Designing a nanobody against a bacterial aspartyl protease

The site on this bacterial aspartyl protease mixes acidic side chains, exposed backbone and hydrophobic groups. A nanobody that covers it displaces water from all of them, so it faces the problem of fitting the nonpolar surfaces while finding new partners for the polar ones.

Target sequence: MGITNATLKMKNPVDPSRIFEGIFLVDTGAQYSVLPRRVWEQLGLKPQRTQKFSLADGTVIERPIGSAFVEFKDVESATQVVLGEEGDSAILGVVTLETFGLVMNPFTRELLPAHLML

Starting nanobody sequence: QVQLVESGGGLVQAGGSLRLSCAASGFTFSIRYMAWFRRAPGKEREFVAAIHVSGPIIFYTDSVKGRFTISRDHAKNTVSLQMNSLRPEDTAVYYCAAQVPRPGGLRRVEDIYWGQGTRVTVSA

Structure prediction before any mutation:
Amino acid sequence: MGITNATLKMKNPVDPSRIFEGIFLVDTGAQYSVLPRRVWEQLGLKPQRTQKFSLADGTVIERPIGSAFVEFKDVESATQVVLGEEGDSAILGVVTLETFGLVMNPFTRELLPAHLML
Amino acid sequence: QVQLVESGGGLVQAGGSLRLSCAASGFTFSIRYMAWFRRAPGKEREFVAAIHVSGPIIFYTDSVKGRFTISRDHAKNTVSLQMNSLRPEDTAVYYCAAQVPRPGGLRRVEDIYWGQGTRVTVSA
């Protein structure tokens, strides 16, 4: 059974009492999970670095990267996230899935345990 | 031009084996996953197996686990499906698919390309 969306809790790592719970689009085309501006501002997350992303036409955009605690199905982990702009979607990306030991079958959209090589 | 060409289909008796191959050519962007799907008469196309081209990740649908093995040949940009212990319900047209990510900012565009299919018939 495939999934399109997941309910996540995001928390500020410095102040875990600051929580956002919401629906995120599961998208293996996204390396990083993305928080819309309202979400990461509510959480009080701070930029730690910037990351460049290439568009199909060769245009390069930049977004700040921060850190969050993320809870999915009662399991919590730490992940880097894109601190998105207002128009950016709430996305659950590959880096975050991997912190839960998960991989998505891109054809069926099933989340499955990952067996990663060290 | 982008091309996926399947081969190895045919007629086989139940309990027998076949090996399907899919050769990929003409891709400008790197393929991330290659996969096999099948369409049985009167049914919708269903997922069979997929393999990550450069990593250790492999997926199978439950009904083929232990009987089918997907593998890849890095040098030839090909994927194979070894089908053992074939059953009449495995009768279908088998399609190769390739998932190709392209730049798209925060969300890469993921194109899926399809082959024309190869027919597998498993007689009782």

Structures and effects on binding here come from computation, not from experiment. Residues are numbered sequentially along each chain, without an antibody scheme, and CDR1 to CDR3 are the nanobody's binding loops. Each substitution is made in the working design, the best nanobody so far, which changes only when a substitution is explicitly kept.

Problem: What does changing tyrosine 33 to proline in CDR1 do?

Solution: It is expected to hurt greatly. Tyr33 rests against the target's Pro106 and Phe107, and with proline the complex cannot be modelled reliably. Proline removes the aromatic ring and may also distort the backbone.

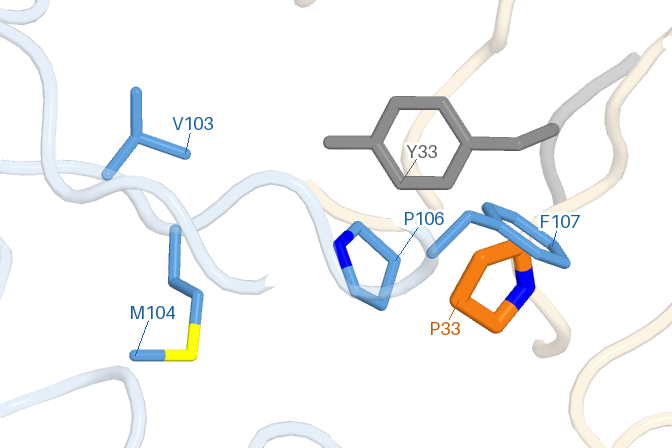
Tyrosine 33 to proline, with the old side chain in gray, the new in orange, and target residues including Pro106 and Phe107 in blue. These views use one predicted model apiece and draw its polar contacts as dashes; a bond that most other predictions lack is treated as absent in the text.

Problem: How does arginine 107 to leucine in CDR3 fare?

Solution: This substitution is expected to hurt. Arg107 forms a salt bridge with the target's Asp27 and lies against its Ile91, whereas leucine finds no lasting partner. The nanobody's Arg108 also loses a backbone hydrogen bond, and its Glu110 ends up near Asp27. That acidic spot probably needs a positive charge.

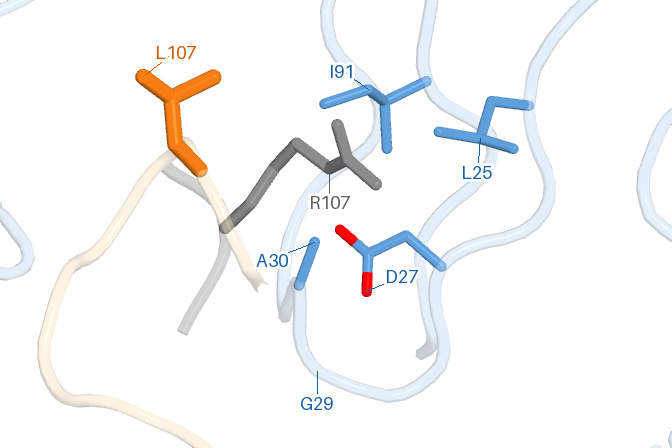
Arginine 107 to leucine, near the target's Asp27 and Ile91.

Problem: What about tyrosine 33 to glycine in CDR1?

Solution: Glycine is expected to hurt. It only grazes the target's Phe107 and loses Pro106. The nanobody shifts, its Phe29 reaching the target's Ala56 and Asp57 while its Pro103 stops packing against Ser54 and Leu55. The tyrosine ring seems to hold the nanobody in position.

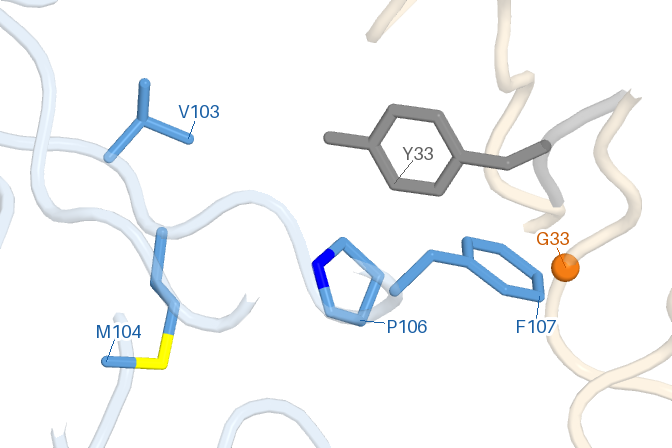
Tyrosine 33 to glycine, beside the target's Pro106 and Phe107.

Problem: What follows from arginine 32 to proline in CDR1?

Solution: The change is expected to hurt severely. Arg32 hydrogen bonds to the backbone of the target's Thr28, and the proline design has no dependable placement. Proline cannot donate that bond and may bend the loop unfavorably.

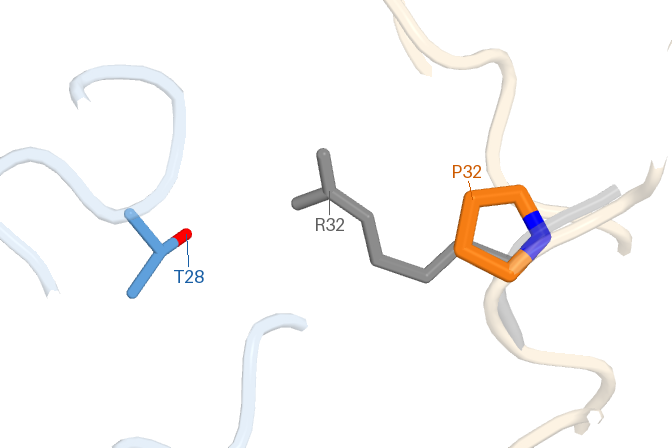
Arginine 32 to proline, overlaid on the earlier pose near the target's Thr28.

Problem: What is the effect of leucine 106 to isoleucine in CDR3?

Solution: It is expected to help, and Ile106 is kept in the working design. Both side chains touch the target's Phe53 and Val82, but isoleucine trades Val34 and Asp88 for Arg63. The nanobody's Glu110 also settles against the target's Thr28, near the like-charged Asp27. Branching closer to the backbone may seat the loop better while preserving hydrophobic contact.

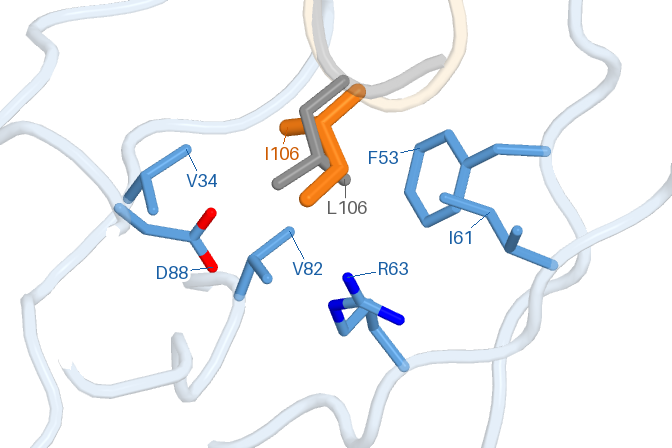
Leucine 106 to isoleucine, among the target's Val34, Phe53, Arg63 and Val82.

Problem: How does phenylalanine 29 to tyrosine in CDR1 compare?

Solution: The added hydroxyl is expected to hurt. Neither ring touches the target consistently in these designs, so the contacts do not explain the result.

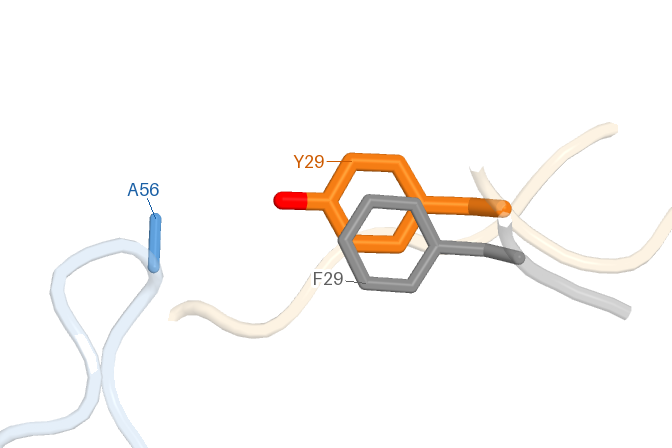
Phenylalanine 29 to tyrosine, with the target's Ala56.

Problem: What happens on changing alanine 35 to methionine in CDR1?

Solution: Methionine is expected to hurt greatly. Ala35 sits against the target's Phe107, and no convincing complex emerges with the longer side chain. It probably fills space that the target's ring needs.

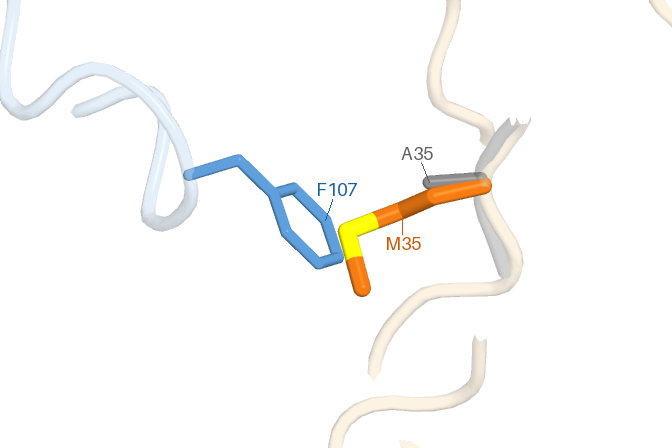
Alanine 35 to methionine, overlaid on the earlier pose beside the target's Phe107.

Problem: What does glycine 55 to arginine in CDR2 do?

Solution: This is expected to help, so the working design keeps Arg55. Glycine makes no stable contact, while arginine reaches the target's Glu98, on a helix, and forms a salt bridge. The new charge pair is the likely source of the gain.

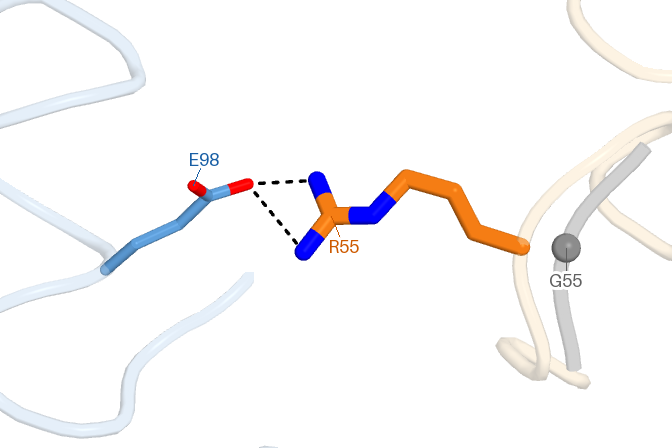
Glycine 55 to arginine, with the target's Glu98.

Problem: How does isoleucine 112 to valine in CDR3 turn out?

Solution: It is expected to make little difference, and Ile112 stays. Isoleucine leans on the target's Phe107, which the shorter valine merely brushes. This contact appears to tolerate some loosening.

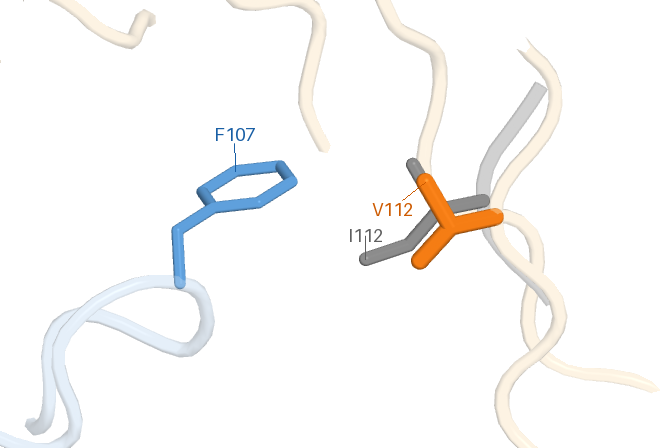
Isoleucine 112 to valine, beside the target's Phe107.

Problem: What comes of phenylalanine 59 to isoleucine in CDR2?

Solution: The substitution is expected to hurt. Phe59 spreads across the target's strand residues Val103, Met104, Asn105 and Leu112, while isoleucine reaches only Asn105 and Leu112. Hydrophobicity alone apparently cannot replace the ring's breadth.

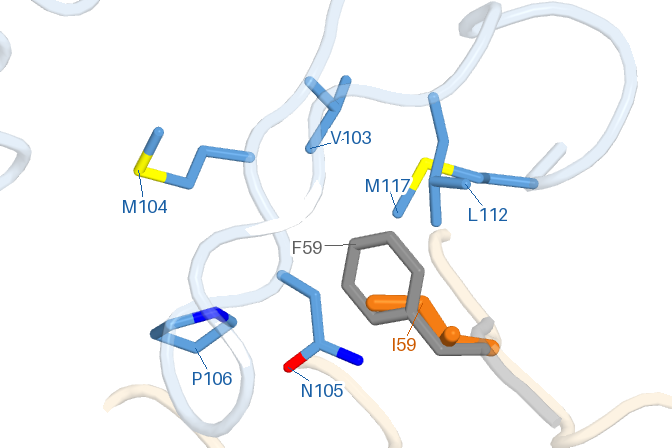
Phenylalanine 59 to isoleucine, with the target's Val103, Met104, Asn105 and Leu112.

Problem: What does phenylalanine 59 to aspartate do?

Solution: Aspartate is expected to hurt badly. The ring that covers those target strands is gone, and the nanobody's position becomes uncertain. Burying a short, charged side chain on this largely nonpolar patch is probably costly.

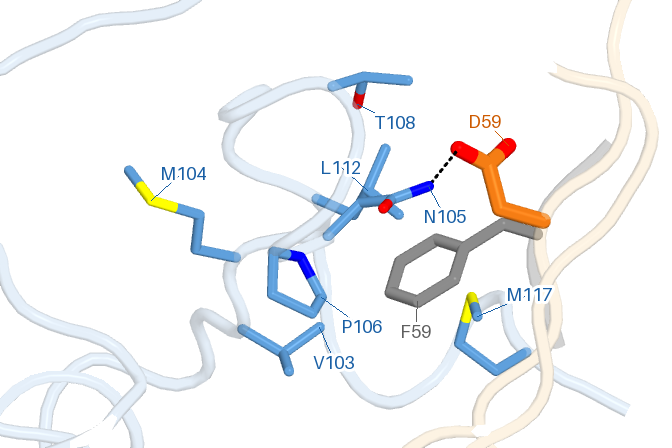
Phenylalanine 59 to aspartate, near the target's Val103, Asn105 and Leu112.

Problem: How does phenylalanine 59 to glutamate fare?

Solution: It too is expected to hurt badly. Again, no trustworthy arrangement replaces the ring's packing. The extra length does not rescue the acid, which suggests that charge is the difficulty.

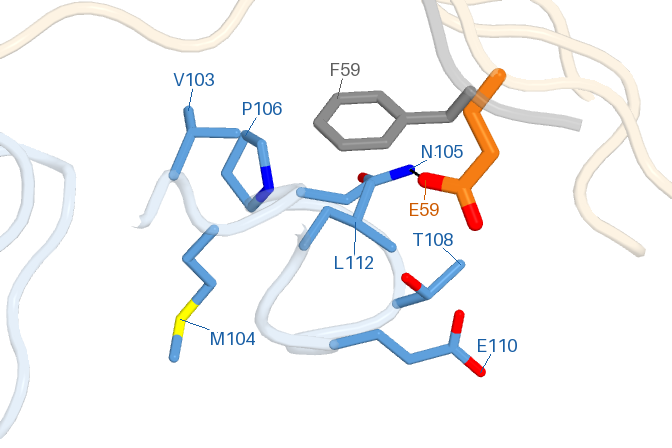
Phenylalanine 59 to glutamate, near the target's Val103, Asn105 and Leu112.

Problem: What is the effect of proline 103 to asparagine in CDR3?

Solution: This change is expected to hurt greatly. Pro103 lies against the target's Ser54 and Leu55 and shares a backbone hydrogen bond with Ala56, while asparagine retains only Leu55. The nanobody shifts, losing the salt bridge from its Arg107 and the backbone bonds from its Gly105 and Arg108. Proline's rigidity probably organizes the loop.

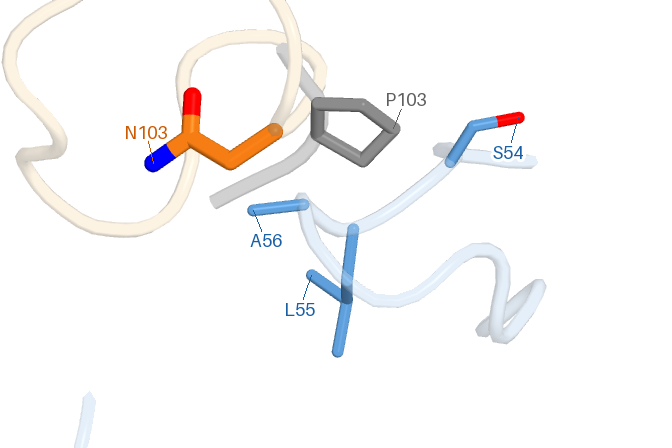
Proline 103 to asparagine, with the earlier nanobody overlaid on the new pose near the target's Ser54, Leu55 and Ala56.

Problem: What about glutamate 110 to glycine in CDR3?

Solution: Glycine is expected to hurt severely. Although Glu110 sits near the target's negative Asp27, it packs against and hydrogen bonds to Thr28 and the Gly29 backbone. Glycine holds none of these contacts. Their loss, perhaps with added flexibility, seems to outweigh any relief from repulsion.

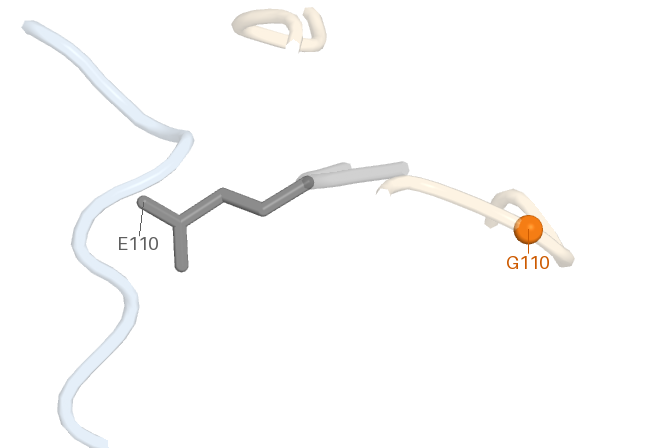
Glutamate 110 to glycine, with the earlier nanobody overlaid on the new pose.

Problem: How does arginine 32 to glycine in CDR1 compare?

Solution: It is expected to hurt. The hydrogen bond to the target's Thr28 backbone disappears, and the nanobody's Gln99 and Glu110 lose packing against Pro106 and Thr28, respectively. Together with the proline result, this suggests that the arginine side chain itself matters.

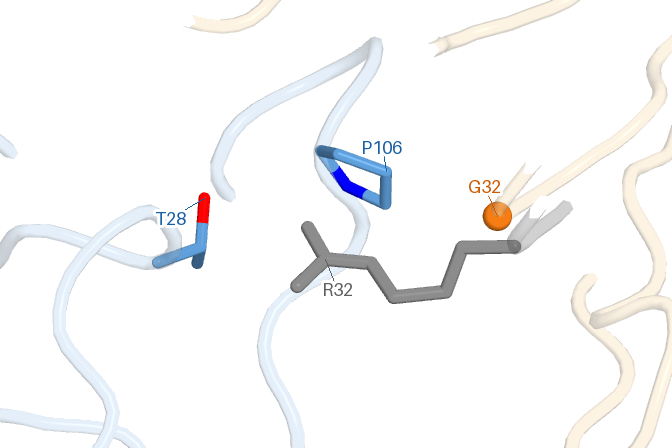
Arginine 32 to glycine, with the target's Thr28 and Pro106.

Problem: What happens on changing arginine 108 to aspartate in CDR3?

Solution: The charge reversal is expected to help, and Asp108 is kept. Either residue touches the target's Gly29 and shares a backbone hydrogen bond with it. Elsewhere, the nanobody's Pro103 gains packing against the target's Ala56, while its Gly104 loses a backbone bond to Ser54. The loop may settle differently, but these contacts give no clear explanation.

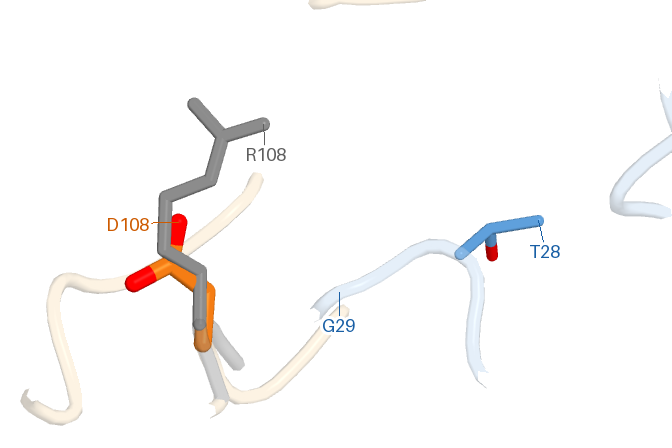
Arginine 108 to aspartate, beside the target's Thr28 and Gly29.

Problem: What does glutamine 99 to asparagine in CDR3 do?

Solution: It is expected to be roughly neutral, and Gln99 stays. Both amides rest against the target's Pro106 and Phe107, so the shorter one apparently reaches far enough.

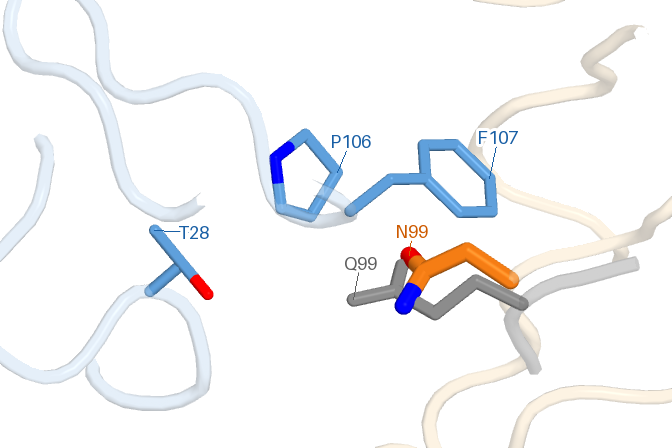
Glutamine 99 to asparagine, with the target's Pro106 and Phe107.

Problem: How does phenylalanine 59 to glutamine in CDR2 turn out?

Solution: Glutamine is expected to hurt. It still touches the target's Asn105 and Leu112 and adds a hydrogen bond to Asn105, but gives up Val103 and Met104. The nanobody's Phe47 also loses the target's Phe107. The new bond seems too little to repay the lost packing.

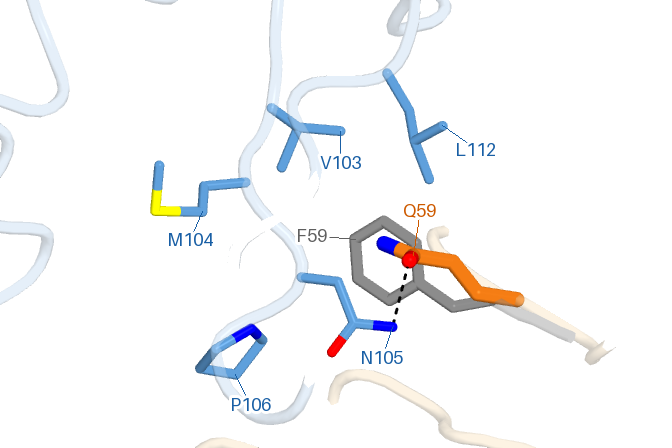
Phenylalanine 59 to glutamine, with the target's Val103, Met104, Asn105 and Leu112.

The best design overall combines leucine 106 to isoleucine, glycine 55 to arginine and arginine 108 to aspartate. It is predicted to bind far better than the starting nanobody, and its interface is modelled with confidence.

Final nanobody sequence: QVQLVESGGGLVQAGGSLRLSCAASGFTFSIRYMAWFRRAPGKEREFVAAIHVSRPIIFYTDSVKGRFTISRDHAKNTVSLQMNSLRPEDTAVYYCAAQVPRPGGIRDVEDIYWGQGTRVTVSA

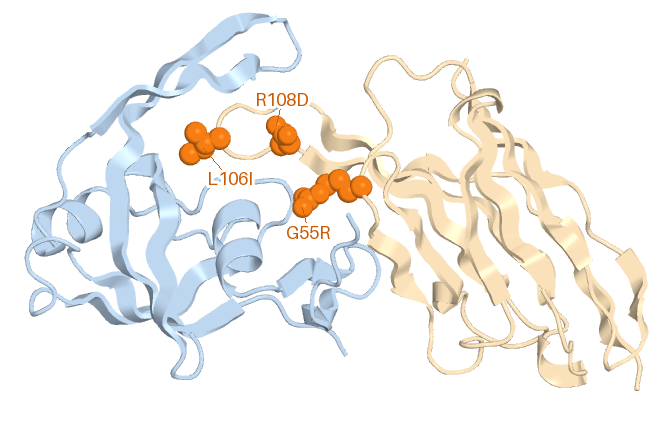
The final complex, with the target in pale blue, the nanobody in pale orange and the substituted side chains as orange spheres.

The predictions favor a binder that cradles the target's Pro106 and Phe107. The nanobody does so with aromatic Tyr33 and small Ala35, joined by Ala50 and the framework's Phe37 and Phe47, which are not varied here. Its positions 99 and 112 accept slightly shorter side chains. At its position 59, a broad aromatic ring is favored over the aliphatic, polar and especially acidic alternatives tried.

Along CDR3, the predictions favor rigid Pro103, hydrophobic Ile106, which lies against the target's Val34 and Phe53 in the final model, and hydrogen bonding from Glu110. Aspartate is preferred to arginine at 108, for unclear reasons. The nanobody's arginines are favored where they have partners on the target: Arg107 with Asp27, Arg55 with Glu98 and Arg32 with the Thr28 backbone. The predictions argue against proline or glycine at nanobody positions 32 and 33, bulk at 35, tyrosine at 29 and removal of the side chain at 110.